# Reading a nanobody interface with YabP

The target was the sporulation protein YabP from Eubacteriales, or possibly one domain of it.

Target sequence: MKNEEYRRMDLAPHNVILENREHLSVSGVSEVISFDENQVSLVTSMGILTVGGQQLHVEKLNLEVGEIAIAGQIEAMVYEEDQLRRRGFWSRLF

Starting nanobody, numbered sequentially along the chain: QVQLQESGGGLVQAGGSLRLSCAASGSSISNGIVGWYRQAPGKQREFVAISNARYASFAGSVKGRFTISRDNAKNTVYLQMNSLEPEDTAVYYCNVTLGGANYWGQGTQVTVSA

Predicted complex (target, then binder):
Amino acid sequence: MKNEEYRRMDLAPHNVILENREHLSVSGVSEVISFDENQVSLVTSMGILTVGGQQLHVEKLNLEVGEIAIAGQIEAMVYEEDQLRRRGFWSRLF
Amino acid sequence: QVQLQESGGGLVQAGGSLRLSCAASGSSISNGIVGWYRQAPGKQREFVAISNARYASFAGSVKGRFTISRDNAKNTVYLQMNSLEPEDTAVYYCNVTLGGANYWGQGTQVTVSA
Repeated sequence: MKNEEYRRMDLAPHNVILENREHLSVSGVSEVISFDENQVSLVTSMGILTVGGQQLHVEKLNLEVGEIAIAGQIEAMVYEEDQLRRRGFWSRLF
Repeated sequence: QVQLQESGGGLVQAGGSLRLSCAASGSSISNGIVGWYRQAPGKQREFVAISNARYASFAGSVKGRFTISRDNAKNTVYLQMNSLEPEDTAVYYCNVTLGGANYWGQGTQVTVSA
């Protein structure tokens, strides 16, 4: 039997795949904070990610596996500063 | 709860400048993701700019003319708009994503005359 710890860790990876600035696939998503035609904000395992653009719409959403697919004109992607993760990293090394 | 109020809009001649303010109350937005959007009459709202605490990105139509700055002591983010064109005429909205929540302001009118 496989280790339960490994299965839970495998459900957390965050990846971003942007094709032609028109199709965006995001994994490691735990929550959709907001969504409209200009802006999508997501809670990811690597922090809050906000996507800006035009004519944005959801093609697929499966939060049980933490995945979302967004289509439209993708113009920007910005992460919130991950201060807790950076601080935790240093405290573990020292 | 965060509440946002835009200000600084008005009437300006083409080639002129305006600075818009997005003042926040409730919680500090210093670590938030701040966006600027605009909507002209009869058009869809469009992306203008987005920033975190250190980096900003702009729509191509405004790149090189608009910049973002922050005054954390006043809990306010600014959009500096230079070399304005009539096509920049719109209601401008700020948006903040912070702490798992998203907030919109009510907008401020910018009118650029030829």

All structures and effects on binding described here were computed, and none was measured.

## The CDR loops against the target's strands

The first mutant combined I50V, N52L and R54G in CDR2 with G99L in CDR3, and ranked lower than the starting design, the initial baseline. Binder Ile50 had packed against target Thr50 and Val78, binder Asn52 had hydrogen-bonded to the target's Tyr79 backbone, and binder Arg54 had formed a salt bridge with target Glu81. The mutant could not be placed reliably, and no single swap could be blamed.

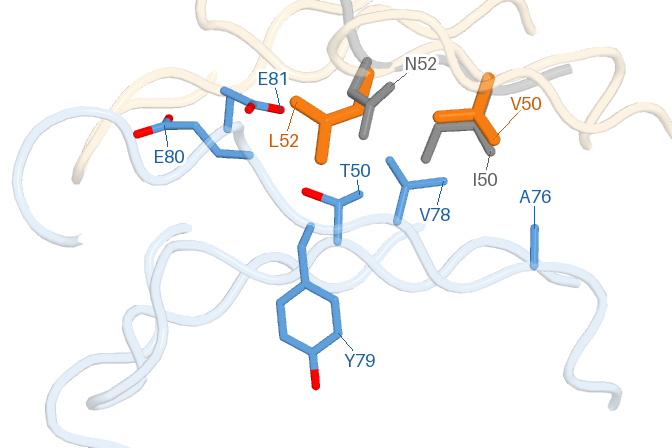
N52L and I50V on the baseline pose near target Thr50, Val78 and Tyr79, with old side chains gray, new ones orange and target residues blue. Here and below, any dashes link polar atoms that lie close in one sampled model; only those that persist from model to model count as bonds in the text.

T97S, in CDR3, was expected to give a weaker binder. Threonine had packed on target Ile33 and hydrogen-bonded to target Ser41. Serine keeps the hydroxyl, yet its pose was uncertain, suggesting that threonine's methyl helped with packing or with orienting that hydroxyl.

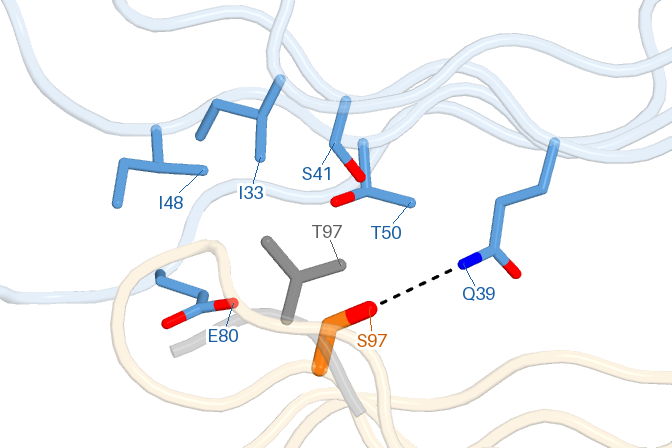
T97S near target Ile33, Gln39 and Ser41.

A mutant carrying I33L in CDR1, R54L, N95F and N102R also ranked lower. Binder Ile33 had rested on target Ile48, Thr50, Val78, Tyr79 and Glu80, while binder Asn102 had hydrogen-bonded to target Gln39. With no dependable pose, the effects of reshaping these contacts could not be separated.

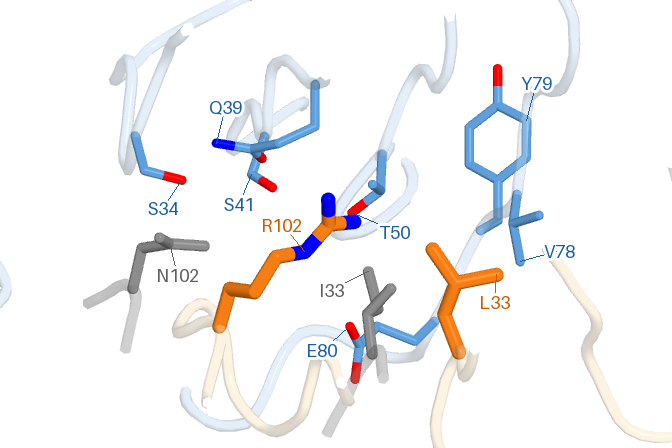
I33L and N102R near target Ser34, Gln39, Thr50 and Val78.

Together, I33F, R54I, A101S and N102Q were expected to weaken binding. An aromatic ring may have been too bulky for the site around target Val78, but the swaps also removed the salt bridge to target Glu81 and lengthened the amide facing target Gln39. The binding mode remained unresolved.

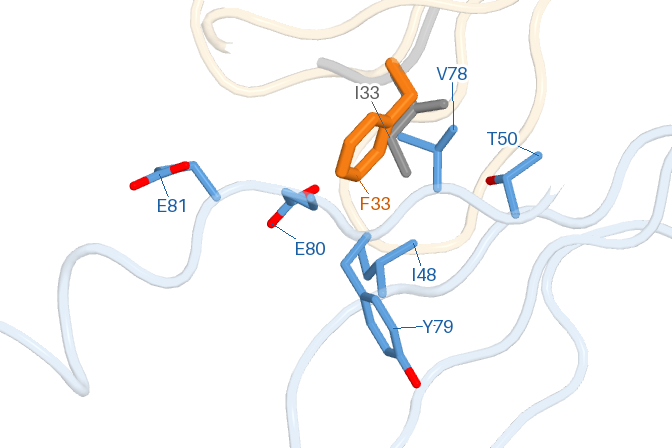
I33F on the baseline pose near target Ile48, Thr50 and Val78.

T97P ranked below the baseline and gave no trustworthy pose. Proline has no hydroxyl to offer target Ser41 and restricts the backbone, either of which could have unsettled CDR3.

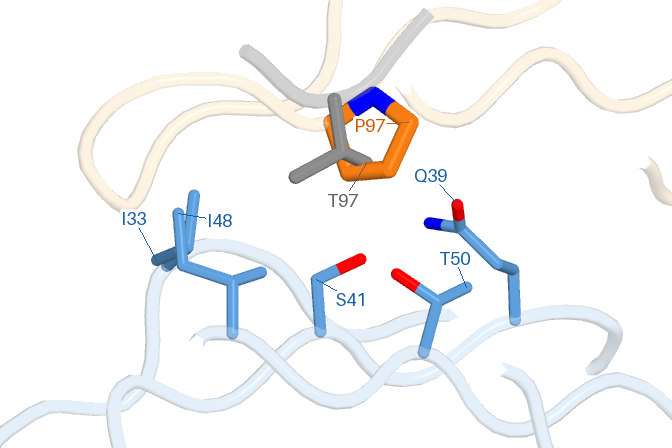
T97P on the baseline pose near target Ile33 and Ser41.

With I50P alone, the nanobody was expected to be a weaker binder. Isoleucine had covered target Thr50 and Val78, whereas the mutant had no clear placement. Proline probably shortened that nonpolar reach or distorted the start of CDR2, so all the starting residues stayed.

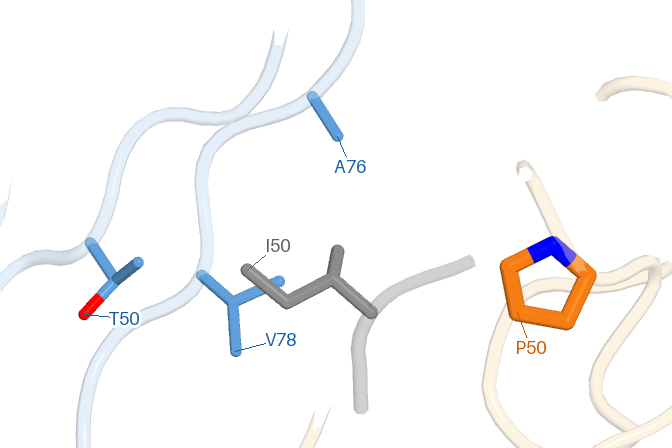
I50P on the baseline pose near target Thr50, Ala76 and Val78.

## Around the target's Glu80 and Glu81

L98H ranked higher and became the baseline. This CDR3 leucine had made no persistent contact, and histidine only grazed target Glu80. Nearby, binder Thr97 gained packing on target Ser41 and binder Asn102 a hydrogen bond to target Ser34. Any benefit may therefore have come indirectly, through how the loop settled.

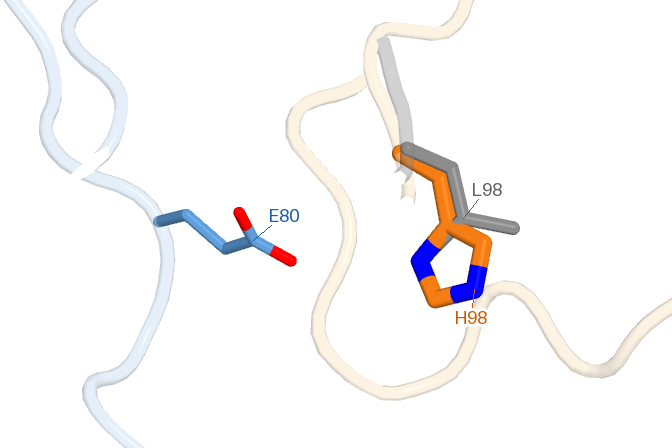
L98H beside target Glu80.

R54S was expected to make a far stronger binder and was carried forward. In the baseline, binder Arg54 had only packed against target Glu81, without its original salt bridge. Serine hydrogen-bonded to that glutamate, and framework Phe47 gained a backbone hydrogen bond with target Gln54. A short polar group may have suited this spot better than a long, flexible cation: opposite charges help most when their geometry holds.

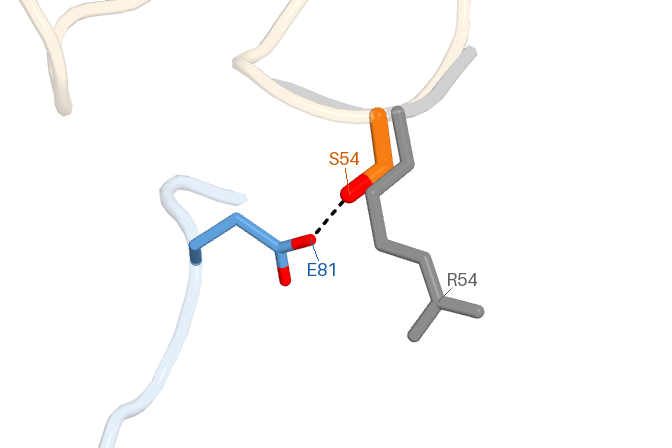
R54S beside target Glu81.

## CDR3 beside the target's Ser34 and Gln39

The combination of G32A, G99N, A101R and N102A ranked higher, and all four swaps joined the baseline. Binder Asn99 made a new backbone hydrogen bond with target Glu80, while Ala32 stayed clear of the target and Arg101 only brushed it. Binder Ala102 gave up asparagine's bond to target Gln39, which instead bonded to binder Tyr37 and Asn95. Some contacts disappeared, including a salt bridge from binder Arg45 to target Glu37. The gain belonged to the set, since no swap was isolated.

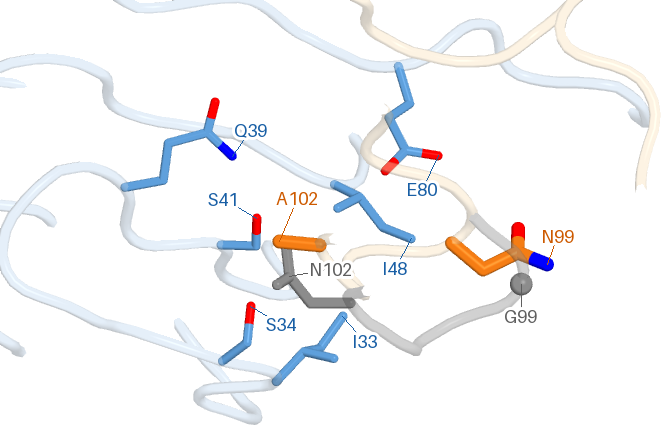
N102A and G99N near target Ser34, Gln39 and Glu80.

A102E ranked far lower. Alanine had lightly touched target Ser34 and Gln39, and with glutamate the complex could not be modelled convincingly. The added negative charge may have been repelled by nearby target Asp36.

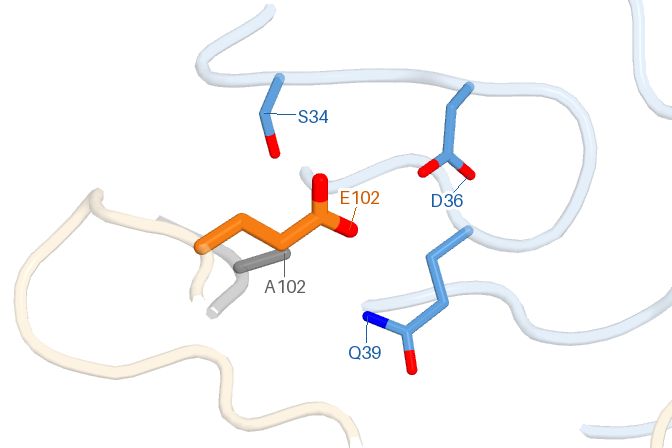
A102E on the baseline pose near target Ser34, Asp36 and Gln39.

The G100S mutant was expected to be a much weaker binder. The backbone of binder Gly100 had hydrogen-bonded to target Ser34, Ser41 and Glu80. Serine merely packed on target Ile33, and the backbone bonds from binder Asn99 and Phe47 vanished too. Glycine probably allowed a close approach or a backbone turn that a side chain prevented.

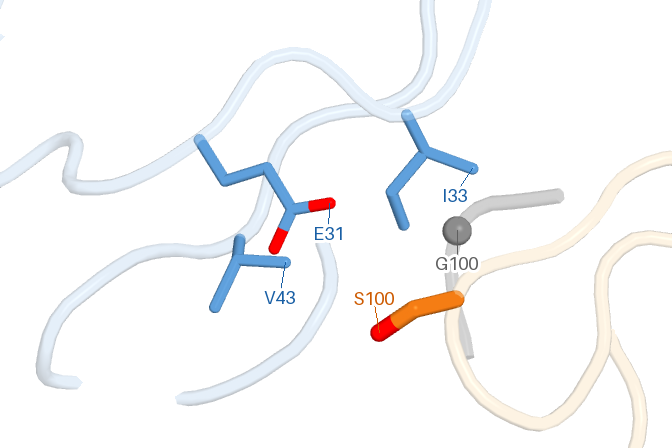
G100S near target Glu31, Ile33 and Val43, with the old binder laid onto the new pose.

## CDR1 and CDR2 along the target's Val78 to Glu81

A53R ranked about level with the baseline and was not kept. Alanine had packed on target Glu81; arginine made only glancing contact, while binder Asn52 picked up packing there. No salt bridge formed, so the extra charge apparently had little to contribute.

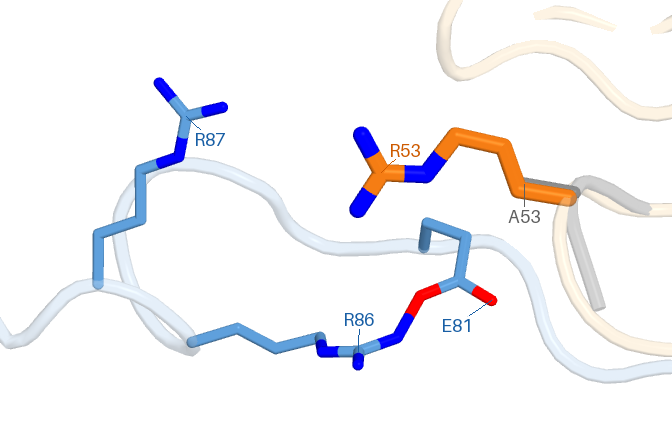
A53R near target Glu81, Arg86 and Arg87.

Combining I33D, A53S, T97N and N99D gave a mutant that ranked far lower. Binder Ile33 had packed on target Thr50, Val78 and Glu80, and binder Thr97 had by now been bonding to target Gln39. New aspartates at two positions that contacted target Glu80 could have caused repulsion, although without a credible pose the cause stayed open.

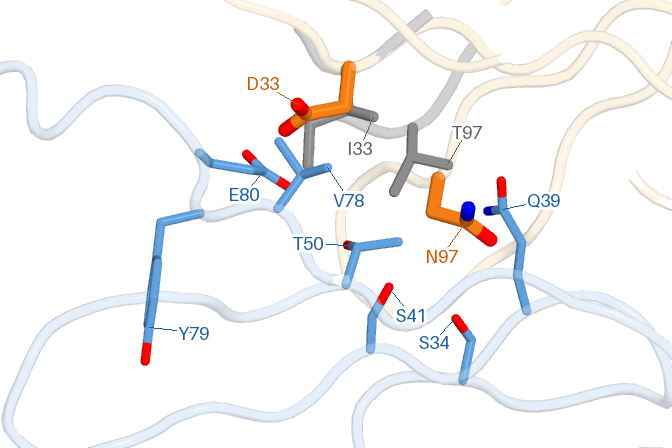
I33D and T97N on the baseline pose near target Gln39, Thr50, Val78 and Glu80.

I33N on its own was expected to weaken binding greatly. Asparagine still packed on target Val78 and Glu80 and even hydrogen-bonded to target Thr50, while binder Tyr37 gained a bond to the target's Asn38 backbone. These additions apparently could not replace isoleucine's nonpolar surface. Burying an amide costs it favorable contacts with water, so more hydrogen bonds need not mean a better design.

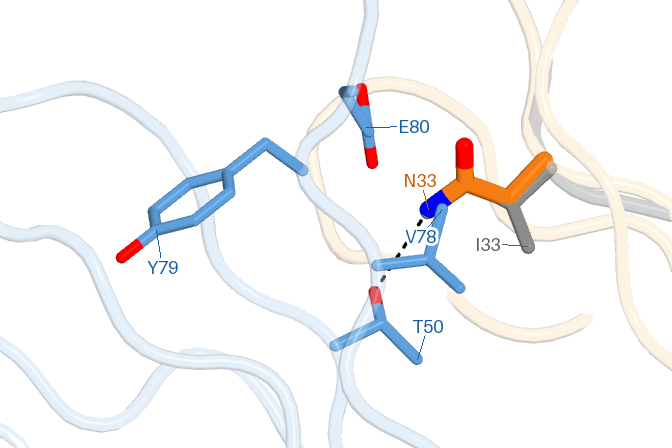
I33N near target Thr50, Val78 and Glu80.

## The CDR3 tip and its neighbors

G100D ranked far below the baseline. Aspartate lost glycine's backbone hydrogen bonds, packed on target Val43 and brought its charge close to target Glu31. Binder Asn99 and Phe47 again lost their backbone bonds, despite added packing elsewhere. Because neutral serine had also fared badly, having a side chain at all was the likelier problem, with repulsion a possible extra cost.

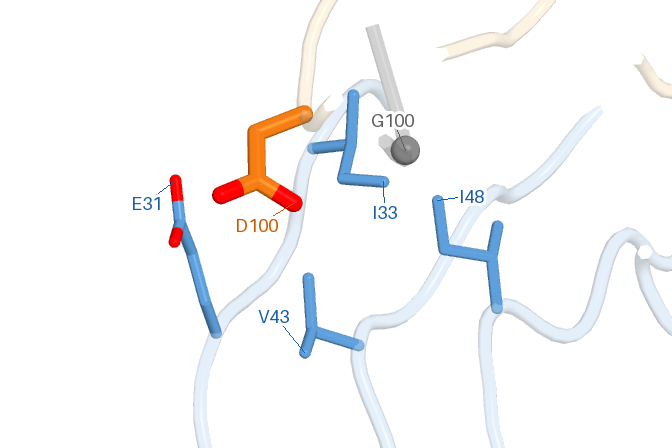
G100D near target Glu31, Ile33 and Val43, with the old binder laid onto the new pose.

The mutant with S54R, T97S, H98L and R101A was expected to be a far weaker binder. It removed the serine that bonded to target Glu81 and trimmed the threonine that bonded to target Gln39, leaving no reliable pose. This agreed with the earlier single swaps at binder positions 54, 97 and 98, though their shares here were unknown.

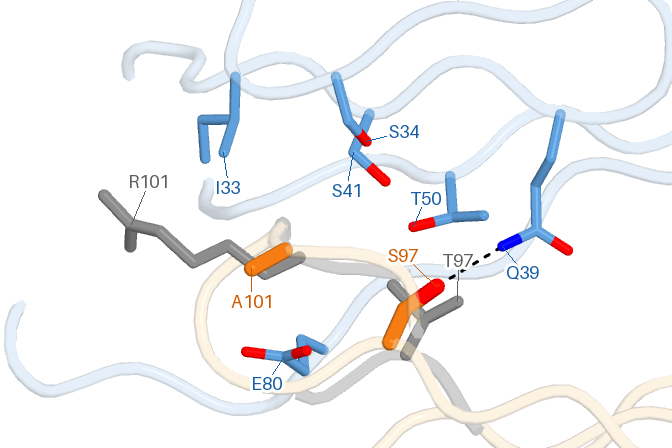
T97S and R101A near target Ile33, Ser34, Gln39 and Ser41.

A53P, H98L, N99R and A102S together left the ranking essentially unchanged and were not adopted. Binder Pro53 lost contact with target Glu81, Leu98 and Ser102 touched the target only lightly, and binder Arg45 regained its salt bridge to target Glu37. Binder Arg99 kept the backbone bond to target Glu80, suggesting that this contact did not require asparagine.

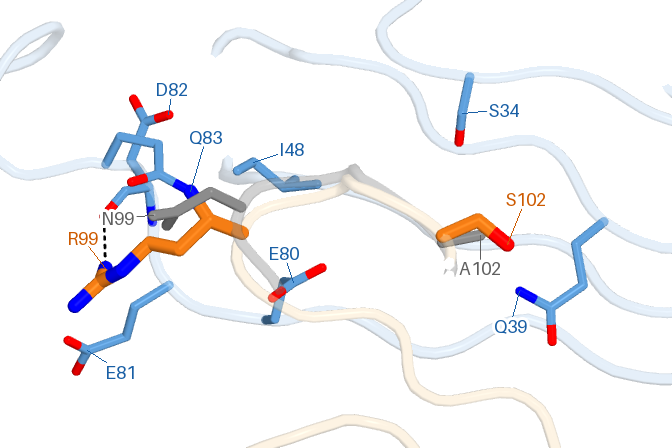
N99R and A102S near target Ser34, Gln39 and Glu80.

H98D likewise ranked about the same, so histidine stayed. Aspartate replaced a light touch on target Glu80 with a close approach of like charges. The contacts did not explain why this cost so little, nor why leucine had now been tolerated in combination.

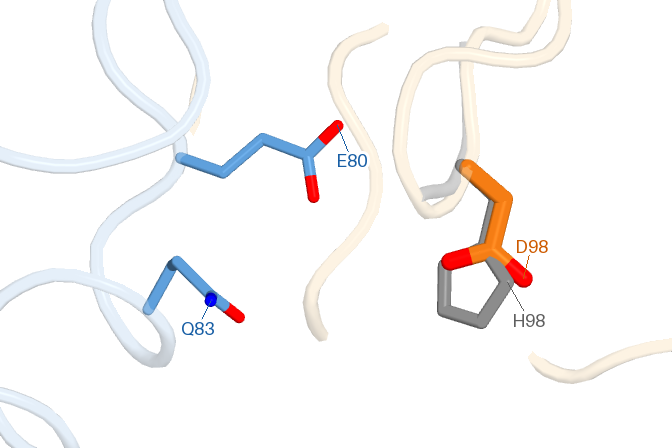
H98D near target Glu80 and Gln83.

## The whole interface

The best design carried G32A, R54S, L98H, G99N, A101R and N102A. It ranked far higher than the start, and its interface was predicted with confidence.

Its sequence: QVQLQESGGGLVQAGGSLRLSCAASGSSISNAIVGWYRQAPGKQREFVAISNASYASFAGSVKGRFTISRDNAKNTVYLQMNSLEPEDTAVYYCNVTHNGRAYWGQGTQVTVSA

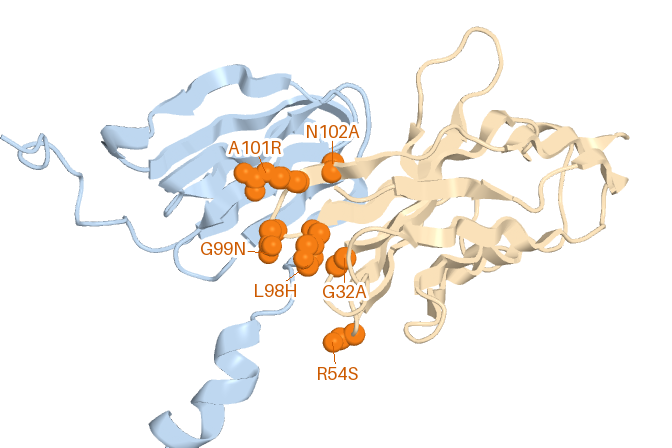
The final complex, with the target pale blue, the binder pale orange and side chains that differ from the start shown as orange spheres.

The predictions favored nonpolar cover for the target surface around Val78, supplied by binder Ile33 and Ile50. At target Glu81 they preferred a small hydrogen-bonding serine to arginine at binder position 54. In CDR3 they favored threonine at 97, facing target Gln39, and glycine at 100, whose backbone bonded to target Ser34, Ser41 and Glu80. Binder positions 53, 98 and 99 appeared more permissive. Framework Tyr37, Arg45, Phe47 and Trp104 also carried the modelled interface, around target Asp36, Asn38, Gln39 and Gln54, but were never varied.

The predictions argued against a polar residue at binder position 33, proline at 50 or 97, serine at 97, a side chain at 100, and glutamate at 102. On this acidic face, they favored nonpolar fit and well-placed hydrogen bonds over simply adding positive charge.